Design review: a nanobody against holo-[acyl-carrier-protein] synthase

The starting design is a 116-residue nanobody (VHH) that sits against a largely helical face of holo-[acyl-carrier-protein] synthase from Actinomycetes, touching it with all three CDR loops. All structures and changes in binding described here are computed, and none has been measured. Residues are numbered sequentially along each chain, not by an antibody scheme.

Target sequence: MAIRVGVDVVHISRMRRLLDQQPGLRTELFTSGERRTCGERRNGVGRLAARFAAKEAVLKAFGTGIGPRMRWIDVEIVTGALGRPSVQLYGEVAAVSARRGTQEIDVSLSHTGDVAVANAVVVTSPPDRPGEEEPSCCSS

Starting nanobody sequence: EVQLQASGGGLVQAGGSLRLSCAASRSLVGPIGMGWYRQAPGKQRELVASITRQGTATYPDSVKGRFAISRDNAENTVYLQMNSLKPEDTAVYYCNTIGGPLGEFWGQGTQVTVSS

Folding the sequences together gives this model.
């Protein structure tokens, strides 16, 4: 078992400026579910900024950052019952996760003032260890 | 630790054209995208072109139709084609990510001077 951690911080005012200046960027960065959950304006940008920080944190925990074939919407922060966030992966990010033998991903995010912060924990099956290891890195 | 090198500026007559280039020390496209900015003496730095990871370009009205941003991912390079230049386009031009890191690192930029 290997544990990988990522953290990211986003300025909410900067996210607001980016979204205002770049028509269509909201749909490039966030899924329709995320946009619906976070709301469209005002205090919704803080929640969107926190979700962007969470996407960054997840990719940092994989050790890749945003790669050339990855899309930001390939990492979705899904809000469950009682507001607990969870992570859904798609596309190339899902492929990376599978190759790493990901067992669990968890995130925590918050925002206050002009700061949004998120962290991610990725638990993977380790490569082979003597006498105990999961077989190969290519099996899920 | 991203290092951005803008080049291609110079002196040009009004109505002329210039092509600026920006080489990045890492990925051509920042986390969200790349942009060209300019700062004239006594004015604030302003965004004059941006291109997102998906290739969507955006321009303010002051340069729309005259400026074109493009990128070459194989060369880690972003370009700004500037046509129909006006004296009011005179400025130092910078490239940067459009969602730059905390503390923003700008580099030196390249001077564009448009004579009337």
């Amino acid at each position: 078992m290997a544990i990988r951690v990522g953290v990211d911080v986003v300025h909410i005012s900067r996210m607001r400026r980016l979204l205002d200046q770049q028509p269509g960027l909201r749909t490039e960065l966030f899924t329709s579910g995320e946009r619906r959950t976070c709301g469209e304006r005002r205090n919704g940008v803080g929640r969107l900024a926190a979700r962007f920080a969470a996407k960054e944190a997840v990719l940092k925990a994989f050790g890749t950052g945003i790669g050339p074939r990855m899309r930001w919407i390939d990492v979705e922060i899904v809000t469950g019952a009682l507001g607990r966030p969870s992570v859904q992966l798609y596309g190339e990010v899902a492929a990376v996760s599978a190759r790493r033998g990901t067992q669990e991903i968890d995130v925590s995010l918050s925002h206050t003032g002009d700061v949004a912060v998120a962290n991610a924990v990725v638990v993977t099956s380790p490569p082979d260890r003597p006498g105990e290891e999961e077989p190969s890195c290519c099996s899920s | 630790e991203v290092q951005l090198q803008a080049s291609g500026g110079g002196l040009v007559q009004a109505g002329g054209s210039l092509r600026l280039s920006c080489a990045a020390s890492r990925s051509l496209v920042g986390p969200i995208g790349m942009g060209w900015y300019r700062q004239a003496p006594g004015k604030q730095r302003e965004l004059v072109a941006s291109i997102t990871r998906q290739g969507t370009a955006t321009y303010p009205d002051s340069v729309k139709g005259r400026f074109a941003i493009s990128r070459d991912n194989a060369e880690n390079t972003v370009y700004l084609q500037m046509n129909s230049l006006k004296p009011e386009d005179t400025a130092v031009y910078y490239c940067n990510t459009i969602g730059g890191p905390l503390g923003e690192f700008w580099g030196q930029g390249t001077q564009v001077t448009v004579s009337s």

In CDR1, the binder's Ile32 rests on a hydrophobic patch formed by the target's Leu25, Leu29 and Phe52, and the backbone of Pro31 hydrogen-bonds to the target's Trp72. CDR2 supplies most of the polar contacts. Its Ser50 and Thr58 hydrogen-bond to the target's loop residue Gln22, while Thr52 and Thr56 hydrogen-bond to the target's helical Glu28, against which Thr52 and Gln54 also pack. The binder's Arg53 reaches another target loop, lying against Ile66 and hydrogen-bonding to the backbone of Gly67 and Met70. In CDR3, Ile98 and Leu102 touch the target's Leu18 and His11, respectively.

Each variant carries a single substitution in the binder and is compared with the baseline, the best design up to that point.

1. Entry for the Q54R variant of this binder. Predicted verdict: greatly impaired. In the baseline, Gln54 of CDR2 lies against the target's Glu28. Arginine might seem a natural partner for that acidic residue, but the variant cannot be placed reliably on the target, so there are no new contacts to explain the loss. The starting design remains the baseline.

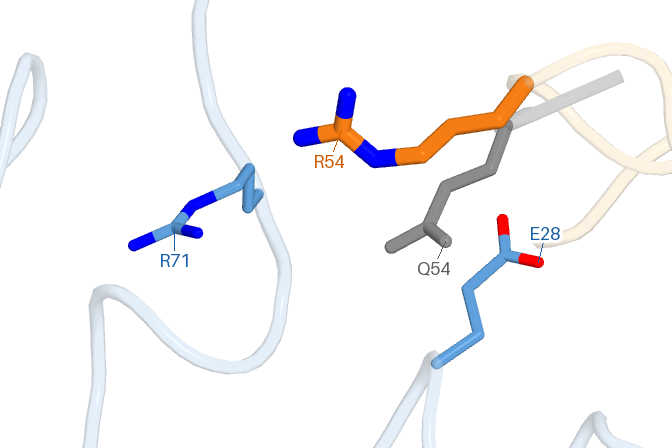
Close-up of Q54R near the target's Glu28 and Arg71, with the old side chain in gray, the new one in orange and target residues in blue. Each close-up shows one of several predicted models, with close polar atoms joined by dashes; the text follows the consensus of the predictions, so the two can differ.

2. Assuming the binder acquires T58D, the complex is predicted to be less stable. Thr58 in CDR2 hydrogen-bonds to the target's Gln22, whereas aspartate only rests against it. The likely cost is the loss of that bond, since the carboxylate is left at the interface without a polar interaction in return. Thr58 stays.

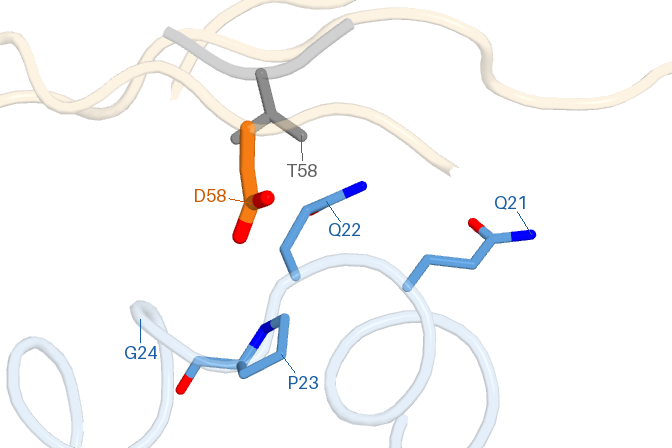
Close-up of T58D with the target's Gln21, Gln22, Pro23 and Gly24.

3. Note: I32D is expected to weaken the complex greatly. Ile32 is the CDR1 side chain that covers the target's Leu25, Leu29 and Phe52, and with aspartate in its place no dependable binding arrangement emerges. A short, charged side chain would cover less of this greasy surface and would have to shed water to sit there, which plausibly accounts for the result. The substitution is not kept.

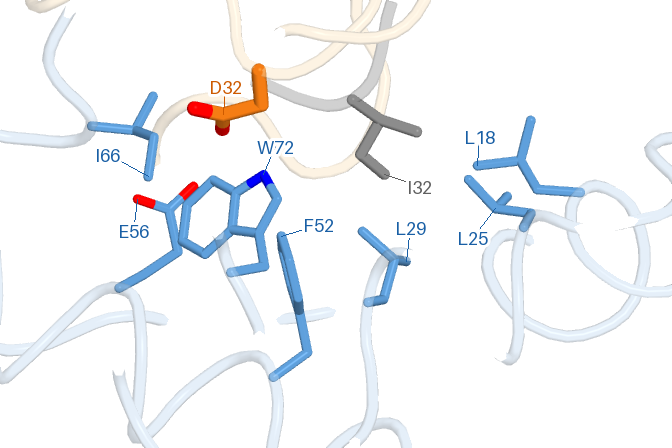
Close-up of I32D with target residues including Leu25, Leu29, Phe52 and Trp72.

4. Entry for the I32E variant. Predicted verdict: greatly impaired. Glutamate reaches one carbon farther than aspartate, but it brings the same charge to the hydrophobic patch that Ile32 occupies, and the position of the nanobody is again uncertain. Extra length evidently does not make an acidic side chain acceptable here. The baseline is unchanged.

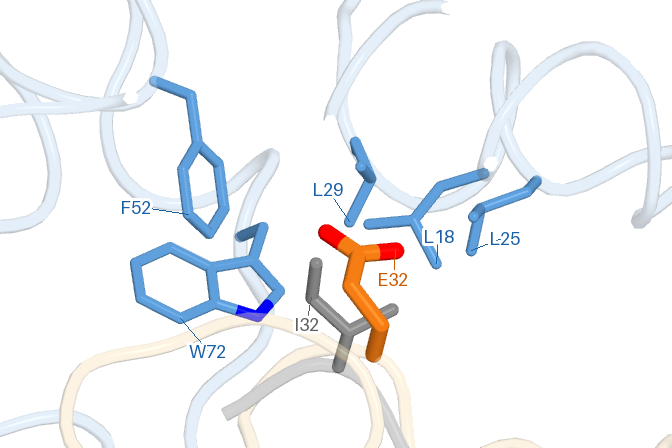
Close-up of I32E, with the variant laid onto the baseline's pose, showing the target's Leu18, Leu25, Leu29, Phe52 and Trp72.

5. Assuming the binder acquires I32Y, the modelled complex is far less stable. Tyrosine is uncharged and offers a broad ring to the target's Leu25, Leu29 and Phe52, yet it too yields no trustworthy placement. Charge therefore cannot be the whole story at position 32. Taken together, the replacements suggest a site that needs both nonpolar character and the compact shape of isoleucine, which is retained.

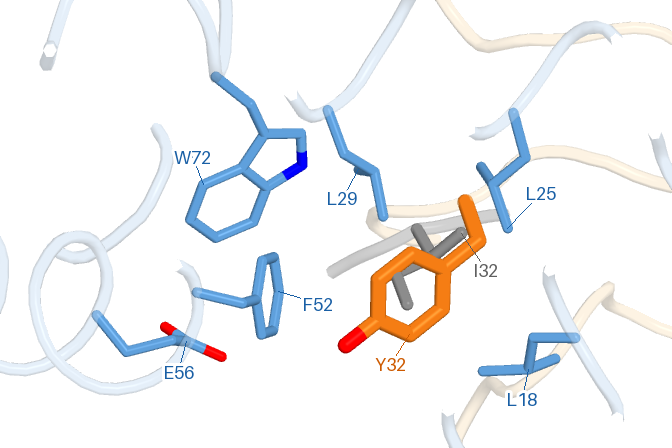
Close-up of I32Y with target residues including Leu25, Leu29, Phe52 and Trp72.

6. Note: S50N is expected to weaken the complex. Ser50 in CDR2 hydrogen-bonds to the target's Gln22, while asparagine only grazes it. An amide can both donate and accept hydrogen bonds, but this larger side chain apparently cannot find a useful orientation so close to the glutamine. The baseline keeps Ser50.

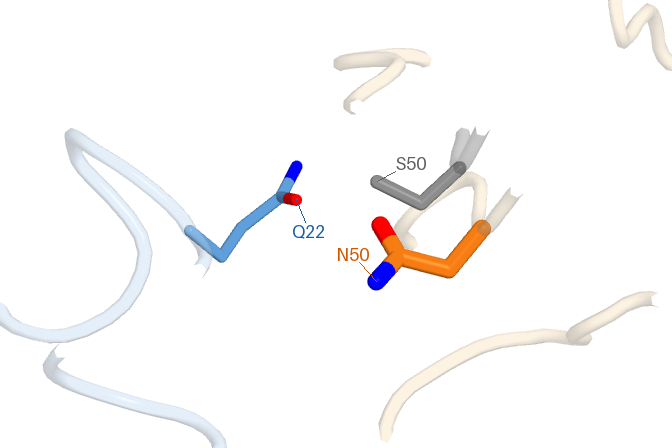
Close-up of S50N with the target's Gln22.

7. Entry for the G33S variant. Predicted verdict: improved. Gly33 in CDR1 has no lasting contact with the target, and serine adds a small hydroxyl that hydrogen-bonds to the target's Gln22. The surrounding interface also tightens: the binder's Ile32 now packs against Trp72, Ser50 against Gln22 and Thr52 against Leu25. In exchange, the hydrogen bonds from the Pro31 backbone to Trp72 and from Thr58 to Gln22 disappear. The new bond and added packing seem to outweigh those losses, and G33S enters the baseline.

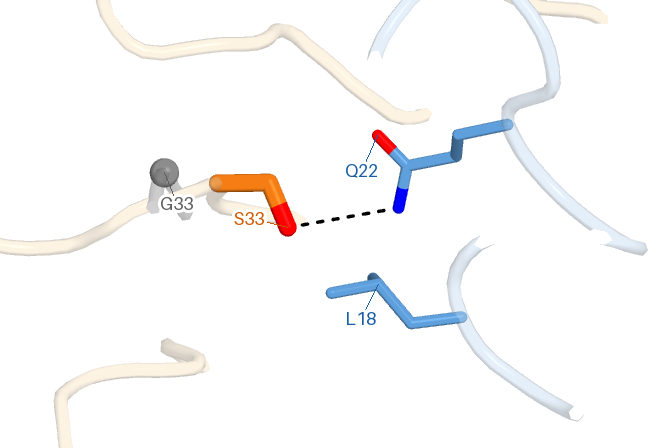
Close-up of G33S with the target's Leu18 and Gln22.

8. Assuming the binder acquires Q54R, now alongside Ser33, the complex is predicted to be less stable. Where Gln54 simply packs against the target's Glu28, arginine adds a salt bridge and a backbone hydrogen bond with it, and also bonds to the backbone of the target's Thr27. However, it presses against the target's Arg71, bringing positive charges together. Elsewhere, the binder's Tyr37 gains a hydrogen bond to Gln22, and Ile98 and Leu102 gain contact with Leu18, but Ile32 and Thr52 come off Leu25 and Thr56 loses its bond to Glu28. Repulsion and the disturbance of existing contacts probably cost more than the salt bridge returns. Gln54 stays.

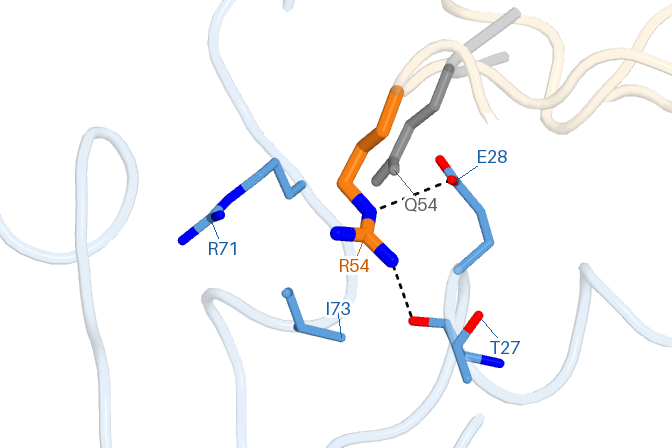
Close-up of Q54R with the target's Thr27, Glu28, Arg71 and Ile73.

9. Note: R53H is expected to weaken the complex greatly. Arg53 in CDR2 extends to the backbone of the target's Gly67 and Met70, and the histidine variant has no reliably modelled position on the target. Arginine carries several hydrogen-bond donors at the end of a long, flexible chain, a good match for exposed backbone carbonyls. A short ring probably cannot span the same gap, so Arg53 is kept.

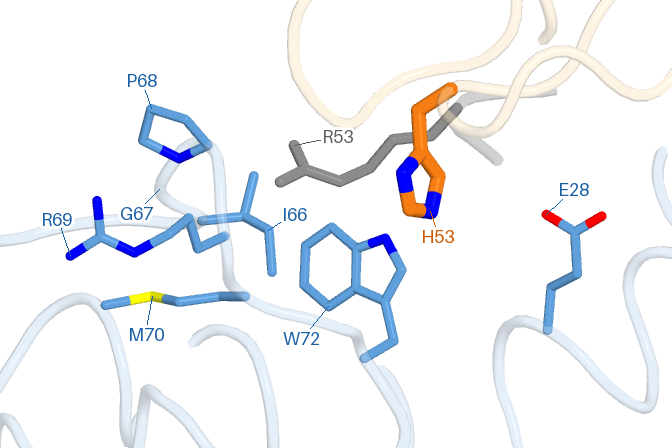
Close-up of R53H, with the variant laid onto the baseline's pose, showing target residues including Ile66, Gly67, Met70 and Trp72.

10. Entry for the T58D variant, this time with Ser33 present. Predicted verdict: about equivalent. Thr58 now only brushes the target's Gln21 and Gln22. Aspartate is similarly peripheral, skimming those residues along with Pro23 and Gly24, while the binder's framework Leu47 gains contact with Gln21. The contrast with variant 2 suggests that a substitution's cost depends on what the old residue is doing, and here threonine has no hydrogen bond left to lose. With no clear gain, the baseline keeps Thr58.

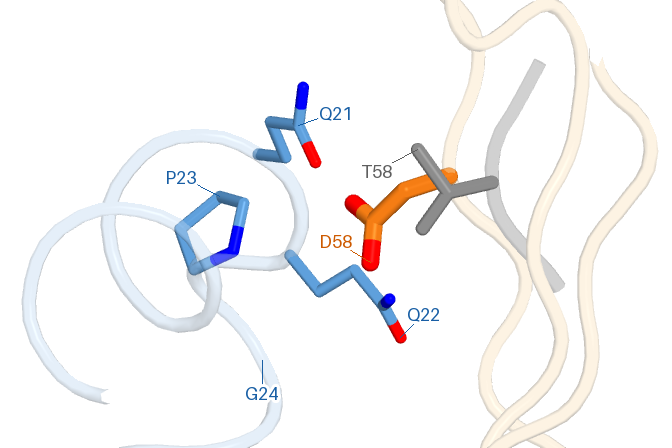
Close-up of T58D with the target's Gln21, Gln22, Pro23 and Gly24.

11. Assuming the binder acquires S50G, the complex is predicted to be more stable. Ser50 both packs against and hydrogen-bonds to the target's Gln22, and glycine gives up nearly all of that contact. Meanwhile, the binder's framework Tyr37 gains a hydrogen bond to the target's Gln21. With Ser33 already engaging Gln22, removing the side chain may give this part of the target room to settle against the framework. That reading also fits the poorer result with the larger asparagine, although it was tried before G33S. S50G joins G33S in the baseline.

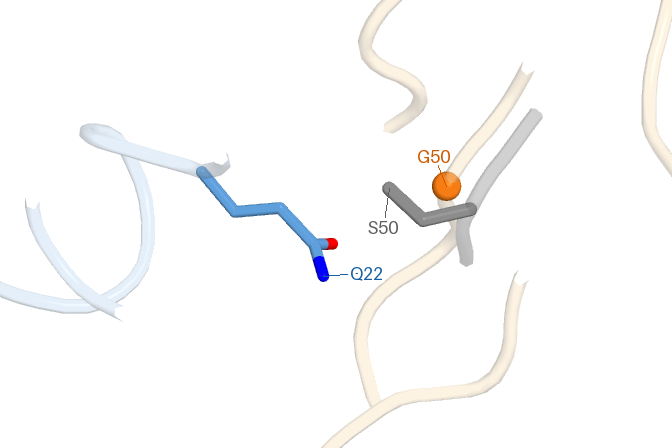
Close-up of S50G with the target's Gln22.

12. Note: R53S is expected to weaken the complex greatly. Arginine's packing on the target's Ile66 and its bonds to the Gly67 and Met70 backbone are replaced by hydrogen bonds from serine's side chain and backbone to the target's Glu28. The nanobody shifts, bringing its Pro31 against Met70 and its Thr58 against Pro23, and pulling Ile32 off Leu25, Leu29 and Phe52. Arg53 thus appears to help hold the whole binder in register, and the new polar contacts do not make up for the lost hydrophobic ones. The substitution is not carried forward.

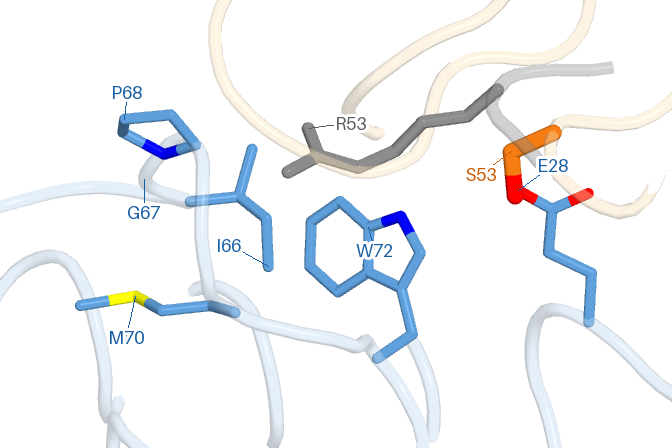
Close-up of R53S with target residues including Glu28, Ile66, Gly67 and Met70.

13. Entry for the Q54H variant. Predicted verdict: greatly impaired. Histidine packs against the target's Glu28 just as Gln54 does, and the contacts do not explain so large a loss. Both replacements tried at this position fare worse than glutamine, which remains in the baseline.

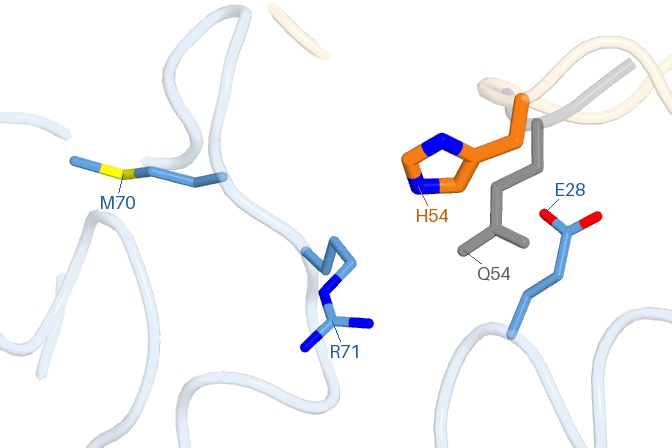
Close-up of Q54H with the target's Glu28, Met70 and Arg71.

14. Assuming the binder acquires T58Y, the modelled complex is far less stable. Threonine makes only glancing contact with the target's Gln21 and Gln22, whereas tyrosine packs firmly against Gln21. At the same time, the binder's Ile32 loses contact with the target's Trp72. A bulky ring at the edge may tilt the nanobody away from its hydrophobic patch, which would explain why the smaller aspartate is tolerated once Ser33 is present and tyrosine is not. Thr58 stays.

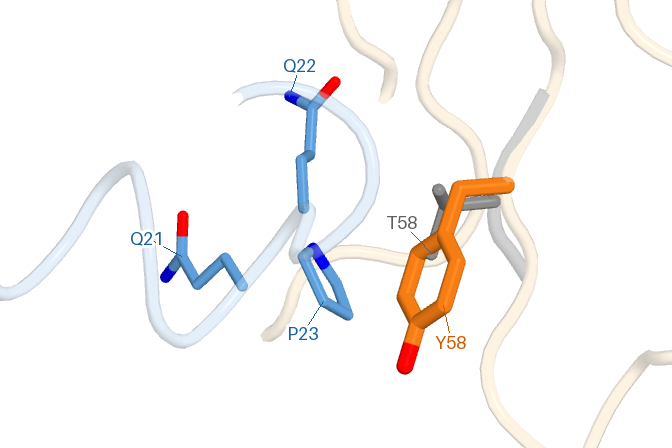
Close-up of T58Y with the target's Gln21, Gln22 and Pro23.

15. Note: S33T is expected to weaken the complex greatly. Threonine keeps a hydroxyl, but it merely packs against the target's Gln22, where Ser33 forms a hydrogen bond. In CDR3, Ile98 gains contact with the target's Leu18, while Leu102 loses the target's Val10 and Arg14. The extra methyl group probably crowds the site and turns the hydroxyl from its partner. The baseline keeps Ser33.

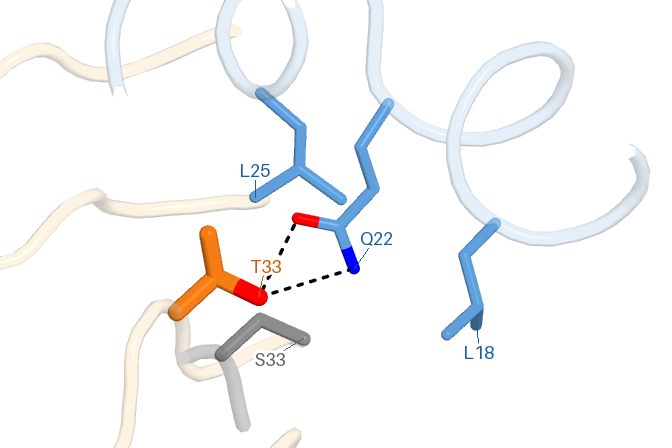
Close-up of S33T with the target's Leu18, Gln22 and Leu25.

16. Entry for the R53Q variant. Predicted verdict: greatly impaired. Glutamine makes only faint contact with the target's Glu28, Ile66, Met70 and Trp72, and reproduces neither arginine's packing on Ile66 nor its bonds to the Gly67 and Met70 backbone. Like histidine and serine, it is shorter and lacks the guanidinium group, so being polar seems not to be enough. Arg53 is retained.

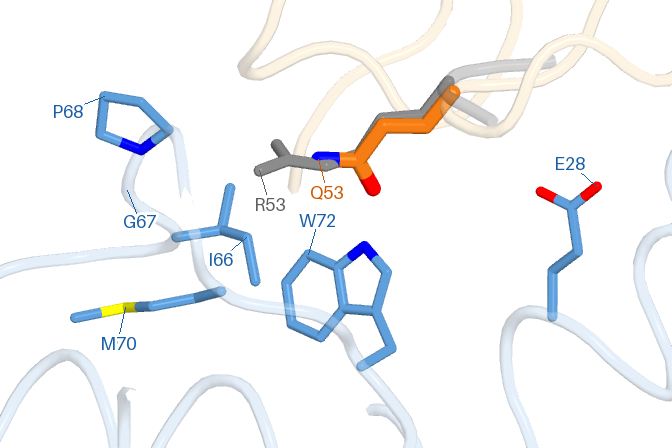
Close-up of R53Q with target residues including Glu28, Ile66, Gly67, Met70 and Trp72.

The best design overall is variant 11, which carries G33S and S50G. It is predicted to bind far better than the starting design, and its interface is modelled with confidence.

Final nanobody sequence: EVQLQASGGGLVQAGGSLRLSCAASRSLVGPISMGWYRQAPGKQRELVAGITRQGTATYPDSVKGRFAISRDNAENTVYLQMNSLKPEDTAVYYCNTIGGPLGEFWGQGTQVTVSS

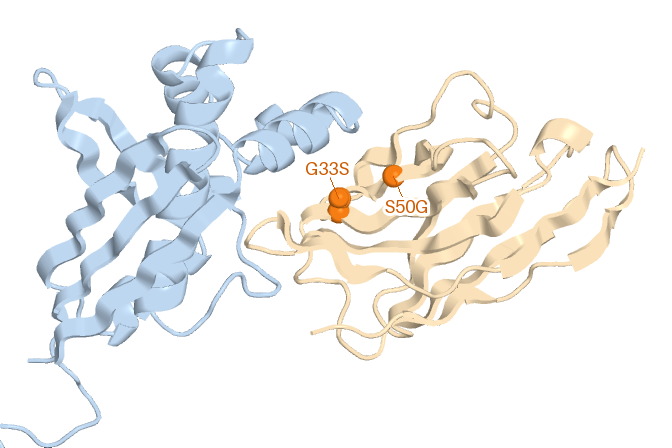
The whole final complex, with the target in pale blue, the binder in pale orange and the side chains that differ from the start (G33S and S50G) as orange spheres.

For this target, the predictions favor a binder held by a hydrophobic contact and a long polar reach. Position 32 wants a compact, nonpolar isoleucine against the target's Leu25, Leu29, Phe52 and Trp72, rather than an acid or a tyrosine ring. Position 53 wants arginine, to lie along the target's Ile66 and bond to the Gly67 and Met70 backbone. Every replacement tried at either position is predicted to be far worse.

Around the target's Gln21 and Gln22, the predictions favor small side chains: serine at binder position 33 to make the hydrogen bond, glycine at 50 to leave room, and threonine at 58, where aspartate also serves once Ser33 is present. At the target's Glu28, they favor the binder's neutral Gln54, next to the hydrogen-bonding Thr52 and Thr56.

Those threonines are never varied, so their individual worth is untested. The same holds for the binder's Tyr37 and Leu47 against Gln21, its Leu102 against Val10, Arg14, Met15 and Phe52, and its Glu104 in a salt bridge with Arg17. The predictions argue against added bulk at binder positions 33, 50 and 58, against histidine or arginine at 54 near the target's Arg71, and against any new contact that comes at the expense of Ile32's packing.